A surface that mixes greasy and acidic side chains poses a chemical problem: a binder must cover the greasy groups without leaving charges stranded away from water. Such a surface occurred on the target here, ABC-three component system middle component 7 from Eubacteriales Family XII (possibly one domain of that protein). All structures and binding outcomes below came from computer prediction rather than experiment.

Target sequence: MIFPNKVTSYEQSVLSKLPVIIKEIHKGELSIFTLYELTKSHFEEINEFVFALDVLFLLDVIDGIEGDYIHVEADK

Starting nanobody sequence: QVQLVESGGGLVQAGGSLRLSCAASERISNFNVMGWFRQAPGKEREFVAAIILIIDKTDYADSVKGRFTISRDNNKNTISLQMNSLKPEDTAVYYCAAGQGILLRRFREFYDHWGQGTQVTVSS

This is the structural model for those sequences.
């Protein structure tokens, strides 16, 4: 079985958009839907946004979700 | 084209059990998350349970925690939902779903693929 190179232009594009989300998260507590509305012009499709949030979650920038609201560990 | 087909629904008395299955037309490892949602008449489709496939971690809605168990079988390309101690309020159409959103796994809006649903009716 042959595995292609894992880094794609799609993944590089999404990684370059993480600061857009981080900036909004740092302004205050946001619902998932509000965050999407504020940032959606920077993403070509909703799955780019979904992937970006998962990357931020894996990096511990986003701690989790309670109800509809994103939780961020303030000092971590 | 990904297809998800639920089975195992039916009529059961309160306190009873049912096991739902969801067969996928491709390897379930192609998804980050699979889960179950349900929709009662006049209500919105709500989260029931999910499994994060890569780490085998499960998540449950509070209303079903301790009574329902989600599991997977990679060899059969299926996930299952064991439903115990069923209540009349569990009556709904149950939908299998698959997608990529780990953080957003509780939100129906972020799943890419859905089954047609299977009816579960719990009589009092």
């Amino acid at each position: 079985m042959i595995f292609p190179n894992k880094v794609t232009s799609y993944e590089q594009s999404v990684l370059s958009k993480l600061p857009v989300i981080i900036k909004e998260i740092h302004k205050g507590e946001l619902s998932i839907f509000t965050l999407y509305e504020l940032t959606k012009s920077h993403f070509e499709e909703i799955n780019e946004f979904v992937f970006a949030l998962d990357v931020l979650f894996l990096l511990d920038v986003i701690d989790g979700i309670e109800g509809d609201y994103i939780h961020v560990e303030a000092d971590k | 084209q990904v297809q998800l087909v639920e089975s195992g629904g039916g009529l059961v008395q309160a306190g009873g059990s049912l096991r739902l299955s969801c067969a996928a037309s491709e390897r379930i490892s192609n998804f980050n998350v699979m889960g179950w949602f349900r929709q009662a008449p006049g209500k919105e489709r709500e989260f029931v349970a999910a499994i994060i496939l890569i780490i085998d971690k499960t998540d449950y809605a509070d209303s079903v925690k301790g009574r329902f168990t989600i599991s997977r079988d990679n060899n059969k390309n299926t996930i299952s939902l064991q439903m115990n101690s069923l209540k009349p309020e569990d009556t709904a159409v149950y939908y299998c779903a698959a997608g990529q959103g780990i953080l957003l796994r509780r939100f129906r809006e972020f799943y890419d693929h859905w089954g047609q649903g299977t009816q579960v009716t719990v009589s009092s």

Residues were numbered sequentially along each chain, without an antibody numbering scheme. The starting nanobody, the first working design, bound in the model through its CDR3 loop. Its Leu103, Leu104, Phe107 and Phe110 covered hydrophobic target residues, while backbone groups at 102 and 103 hydrogen-bonded to target Asp54. Every mutation below was in the binder, and each design was compared with the working design of the moment.

The first design, p.Ile102Pro + p.Phe107Ser, was predicted to be very harmful. No reliable pose emerged. Proline lacks a backbone NH to offer target Asp54, and serine is too small to replace phenylalanine against target Ile32, Phe33 and Ile65. Either could have mattered.

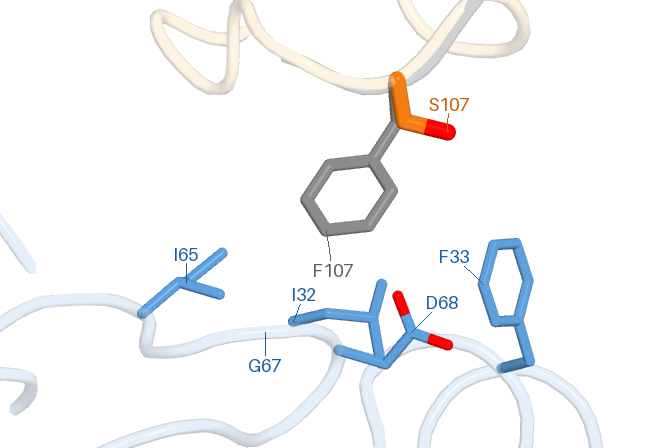
The p.Phe107Ser mutation overlaid on the earlier pose near target Ile32, Phe33 and Ile65, with the old side chain gray, the new one orange and target residues blue. Only one of the repeated predictions is pictured each time, with dashes for its possible hydrogen bonds; the text goes by what most predictions agree on, which may be fewer bonds.

With p.Gly101Pro + p.Leu103Met, predicted affinity was essentially unchanged. Flexible, nonpolar methionine kept leucine's contacts, and Pro101 rested on target Val50. The pose shifted, bringing CDR2 against target Phe57 and Leu58 while Leu104 and Phe107 lost some packing. The working design stayed.

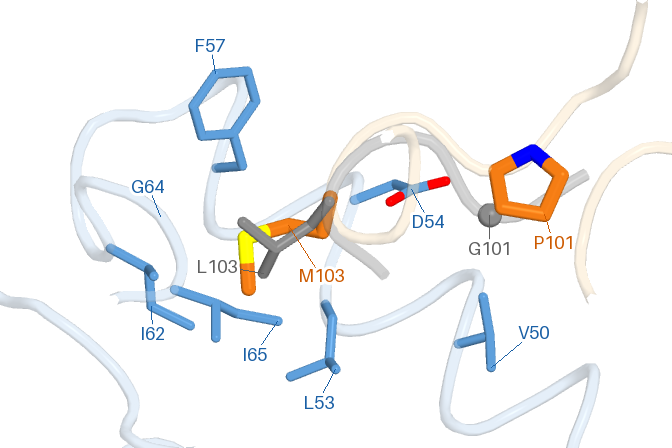
The p.Gly101Pro + p.Leu103Met mutations beside target Val50, Leu53 and Phe57.

The pair p.Leu104Ile + p.Phe107Leu was predicted to be harmless but no advance, and was not kept. Ile104 additionally reached target Val50, whereas the smaller Leu107 gave up target Phe33 and Ile65. Gain and loss may have cancelled.

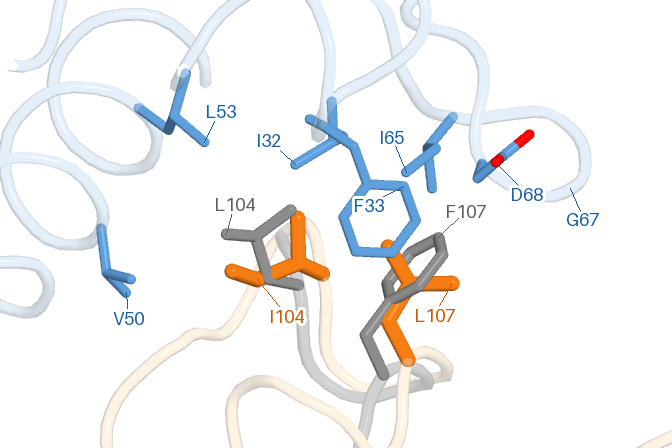
The p.Leu104Ile + p.Phe107Leu mutations among target Ile32, Phe33, Val50 and Ile65.

The design p.Ile102Ala + p.Leu104Arg came out far behind in the prediction, with no trustworthy pose. Leu104 had lain against target Ile32 and Leu53, which offer no partner for a charge, making arginine the likelier culprit.

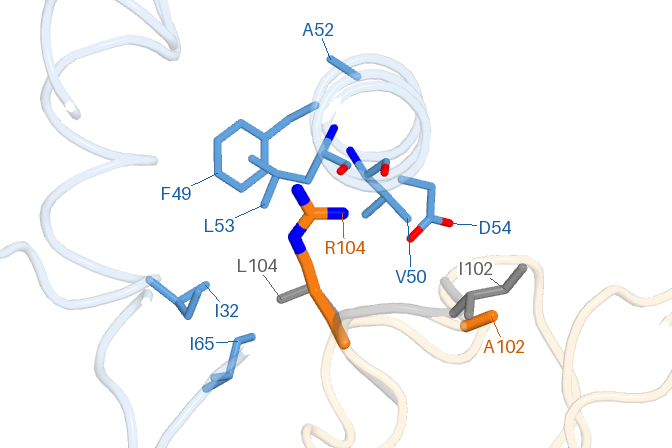
The p.Ile102Ala + p.Leu104Arg mutations overlaid on the earlier pose near target Ile32, Leu53 and Asp54.

Predicted affinity was lower for p.Leu103Val + p.Phe107Gln, and its placement was uncertain. Valine branches next to the backbone and may have fitted poorly where leucine met target Leu53 and Phe57. Glutamine also replaced a packed ring with a polar amide.

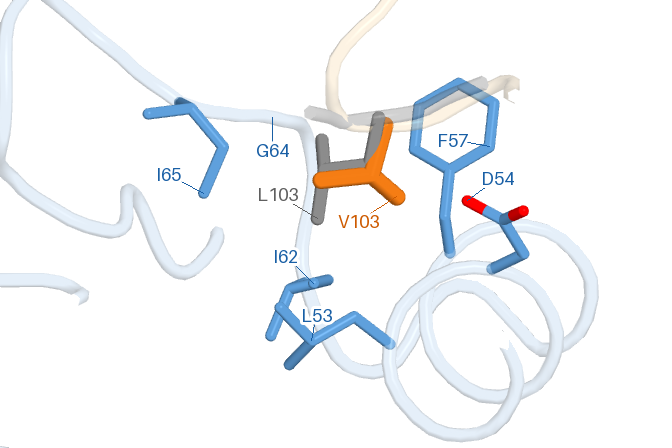
The p.Leu103Val mutation near target Leu53, Phe57 and Ile65.

Combining p.Gln100Leu + p.Leu103His + p.Phe110Leu was predicted to destabilize the complex severely. No dependable pose remained. Histidine brought polarity to leucine's greasy site, and Leu110 offered less surface to target Ile32, Phe33, Ile46 and Val50. Gln100 had only grazed the target.

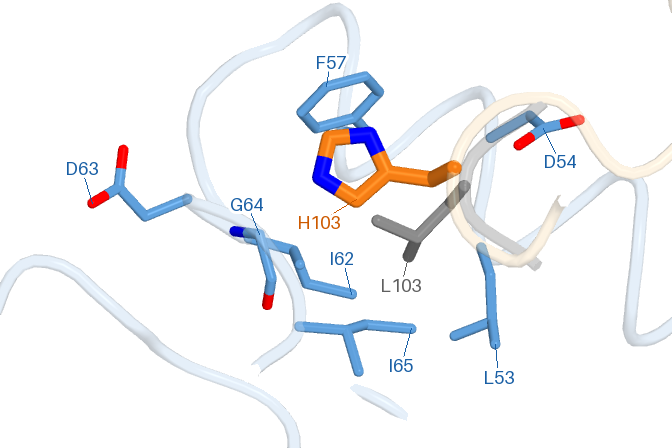
The p.Leu103His mutation overlaid on the earlier pose near target Leu53, Phe57 and Ile62.

For p.Leu104Tyr + p.Asp112Tyr, predicted affinity was much lower, again without a credible pose. Tyr104 may have pushed a hydroxyl among nonpolar groups, while the other mutation removed the carboxylate that had hydrogen-bonded to target Asn47.

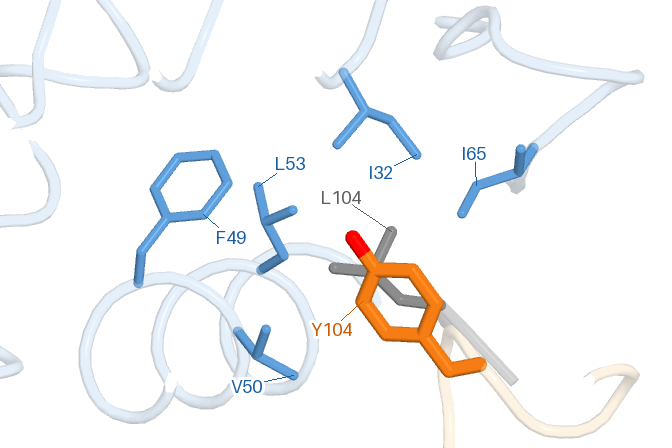
The p.Leu104Tyr mutation near target Ile32, Val50 and Leu53.

The design p.Leu103Tyr + p.Leu104Phe came out ahead in the prediction and became the working design. Tyr103 preserved leucine's contacts and added a hydrogen bond to the backbone of target Gly64. Phe104 extended its packing from target Ile32 and Leu53 to Val50 and Ile65, suggesting room for a wholly nonpolar ring. As the pose shifted, CDR2 met target Phe57 and Leu58, and Phe107 lost most of its contacts.

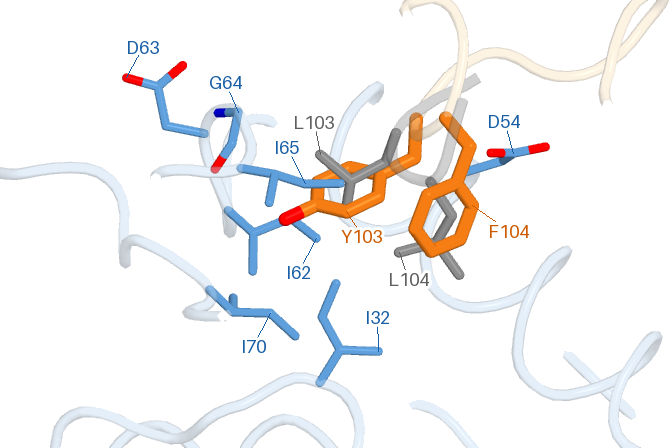
The p.Leu103Tyr + p.Leu104Phe mutations beside target Ile32, Gly64 and Ile65.

Next, p.Ile54Val + p.Ile102Met was predicted to be harmful. Met102 retained isoleucine's contacts, but the shorter Val54 in CDR2 left target Ile2 and scarcely reached Leu58. That lost packing may have outweighed new contacts, including a salt bridge from binder Lys57 to target Asp63.

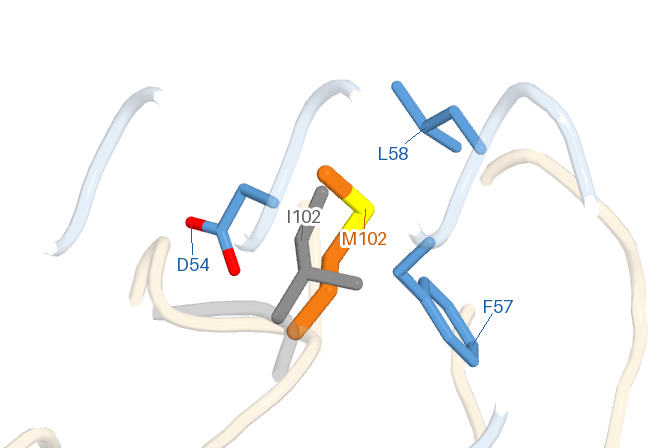
The p.Ile102Met mutation beside target Asp54, Phe57 and Leu58.

The prediction put p.Gly101Asn + p.Arg105Leu far behind, with no convincing pose. Gly101 had been close to target Asp54, and Arg105 had leaned on target Phe57. These modest contacts did not explain so large a loss.

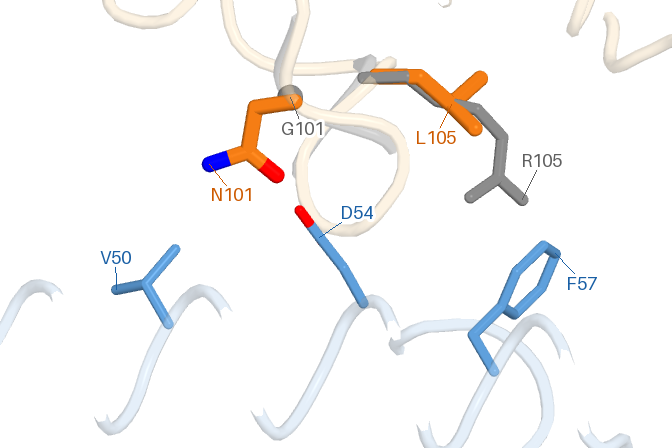
The p.Gly101Asn + p.Arg105Leu mutations overlaid on the earlier pose near target Val50, Asp54 and Phe57.

The triple p.Gly101Ser + p.Ile102Pro + p.Tyr103Leu was predicted to stabilize the complex and was carried forward. Pro102 still packed against target Asp54, Phe57 and Leu58 but lost the backbone hydrogen bond to Asp54. Ser101 made a new one to that residue, plausibly compensating. Leu103 kept tyrosine's packing without its bond to target Gly64. Proline at 102, present in the first design too, was thus acceptable in this setting.

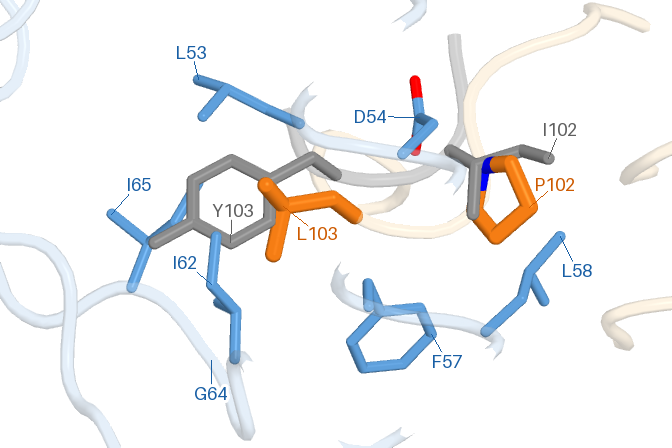
The p.Gly101Ser + p.Ile102Pro + p.Tyr103Leu design at positions 102 and 103, beside target Asp54, Phe57 and Leu58.

Predicted affinity was higher for p.Leu103Ala + p.Phe107Arg, which became the working design. Alanine surrendered most of leucine's packing but held on to target Asp54 and gained a backbone-to-backbone hydrogen bond with target Ile65, perhaps because it let the chains approach. Arg107 exchanged packing on Ile65 for a salt bridge with target Asp68 and a bond to the Gly67 backbone. Binder Arg105 now bonded to the backbone of target Asp63, and Arg106 paired with Glu66, so positive side chains lined the target's acidic edge.

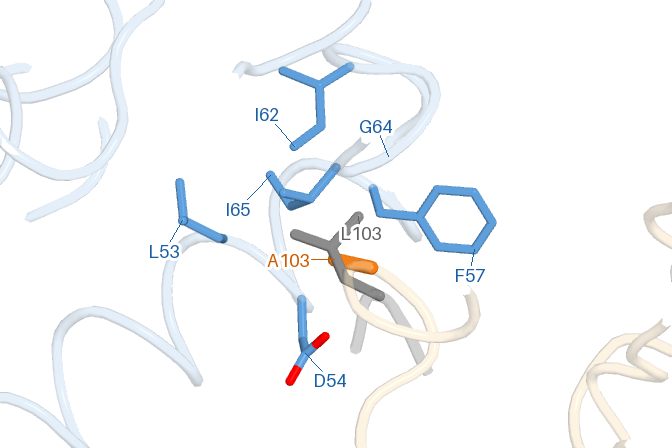
The p.Leu103Ala mutation beside target Asp54, Phe57 and Ile65.

The design p.Gln100Val + p.Phe104Trp + p.Arg105Ile was predicted to be strongly harmful. Trp104 kept phenylalanine's partners and bonded to the backbone of target Val50, but Val100 and Ile105 made no stable contact. The bonds from Arg105 to target Asp63, Ala103 to Ile65 and Arg107 to Asp68 disappeared, and binder Asp62 came near like-charged target Glu66. The bulkier ring or the missing arginine may have unseated the loop.

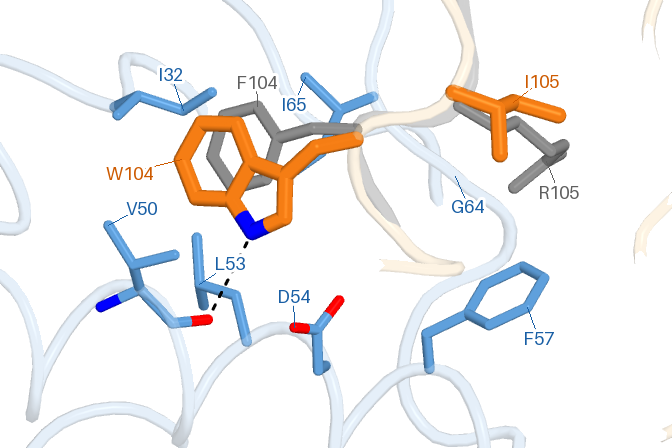
The p.Phe104Trp + p.Arg105Ile mutations near target Val50, Leu53 and Phe57.

With p.Ile55Gly + p.Phe104Leu, predicted affinity fell sharply. Glycine removed CDR2 packing on target Phe57, Leu104 did not reach target Leu53, and binder Arg106 lost its salt bridge. Two hydrophobic contacts had shrunk together, and neither could be blamed alone.

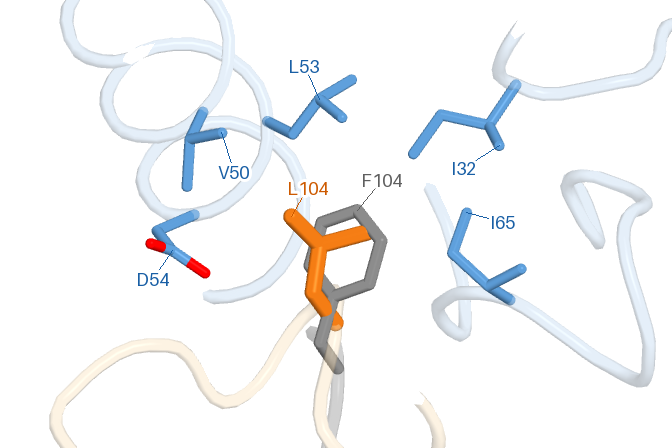
The p.Phe104Leu mutation among target Ile32, Val50, Leu53 and Ile65.

The conservative-looking p.Ala103Val + p.Arg106Lys came out well behind in the prediction. Lys106 preserved the salt bridge with target Glu66. Val103 packed more widely than alanine but lost the backbone bond to target Ile65, suggesting that this bond was worth more than the added packing.

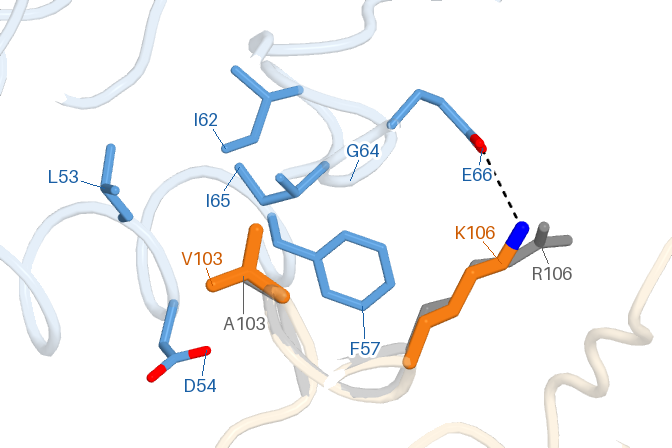
The p.Ala103Val + p.Arg106Lys mutations beside target Phe57, Ile65 and Glu66.

The pair p.Ile55Thr + p.Ala103Glu was predicted to destabilize the complex greatly, leaving no reliable pose. Glutamate probably brought negative charge too near target Asp54, and threonine offered target Phe57 a less greasy partner.

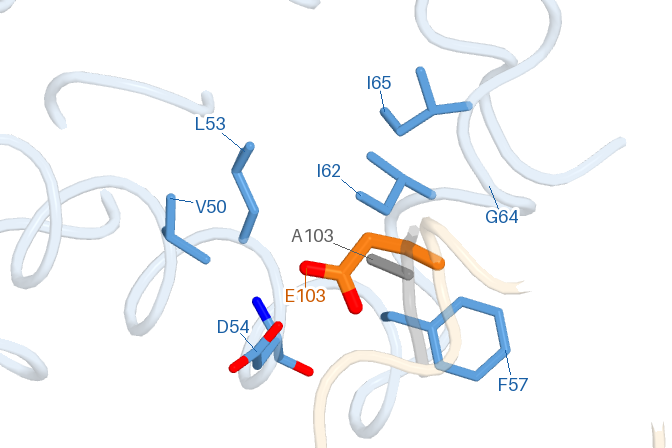
The p.Ala103Glu mutation near target Leu53, Asp54 and Phe57.

Predicted affinity was far lower for p.Ser101Pro + p.Phe104Glu. The nanobody took a different pose, with Pro101 just brushing target Val7 and Glu104 finding no lasting partner. Serine's bond to target Asp54 was gone, and a carboxylate was presumably ill suited to phenylalanine's hydrophobic site.

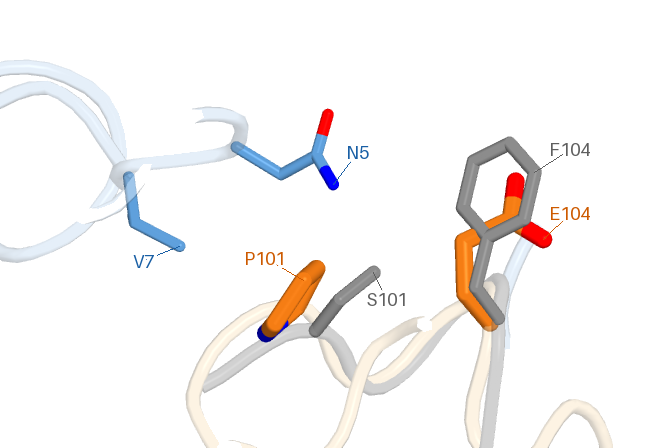
The p.Ser101Pro + p.Phe104Glu mutations near target Asn5 and Val7, with the earlier binder overlaid on the new pose.

The best design overall therefore carried p.Gly101Ser + p.Ile102Pro + p.Leu103Ala + p.Leu104Phe + p.Phe107Arg. Its predicted affinity was far higher than the starting nanobody's, and its interface was modelled with confidence.

Final sequence: QVQLVESGGGLVQAGGSLRLSCAASERISNFNVMGWFRQAPGKEREFVAAIILIIDKTDYADSVKGRFTISRDNNKNTISLQMNSLKPEDTAVYYCAAGQSPAFRRRREFYDHWGQGTQVTVSS

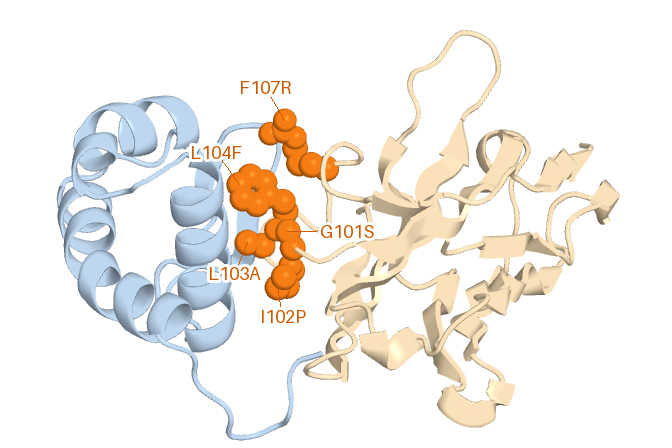
The final complex, with the target pale blue, the binder pale orange and side chains differing from the start as orange spheres.

Because mutations always came in groups, each position's preference remained an inference. The predictions favored phenylalanine at binder position 104, against target Ile32, Val50, Leu53 and Ile65, with Phe110 also covering Val50. They favored nonpolar CDR2 residues at 52, 54 and 55, together with Pro102, over target Phe57 and Leu58. Target Asp54 was best served by hydrogen bonds from Ser101 and the backbone at 103. That position accepted leucine, methionine or tyrosine, but alanine accompanied the backbone pairing with target Ile65. Arginines at 105 to 107 suited the acidic stretch from target Asp63 to Asp68. The predictions argued against charge at 103 or 104, valine or histidine at 103, tyrosine or tryptophan at 104, neutral polar residues at 107, and trimming the CDR2 isoleucines or replacing Arg105 with a hydrophobic residue.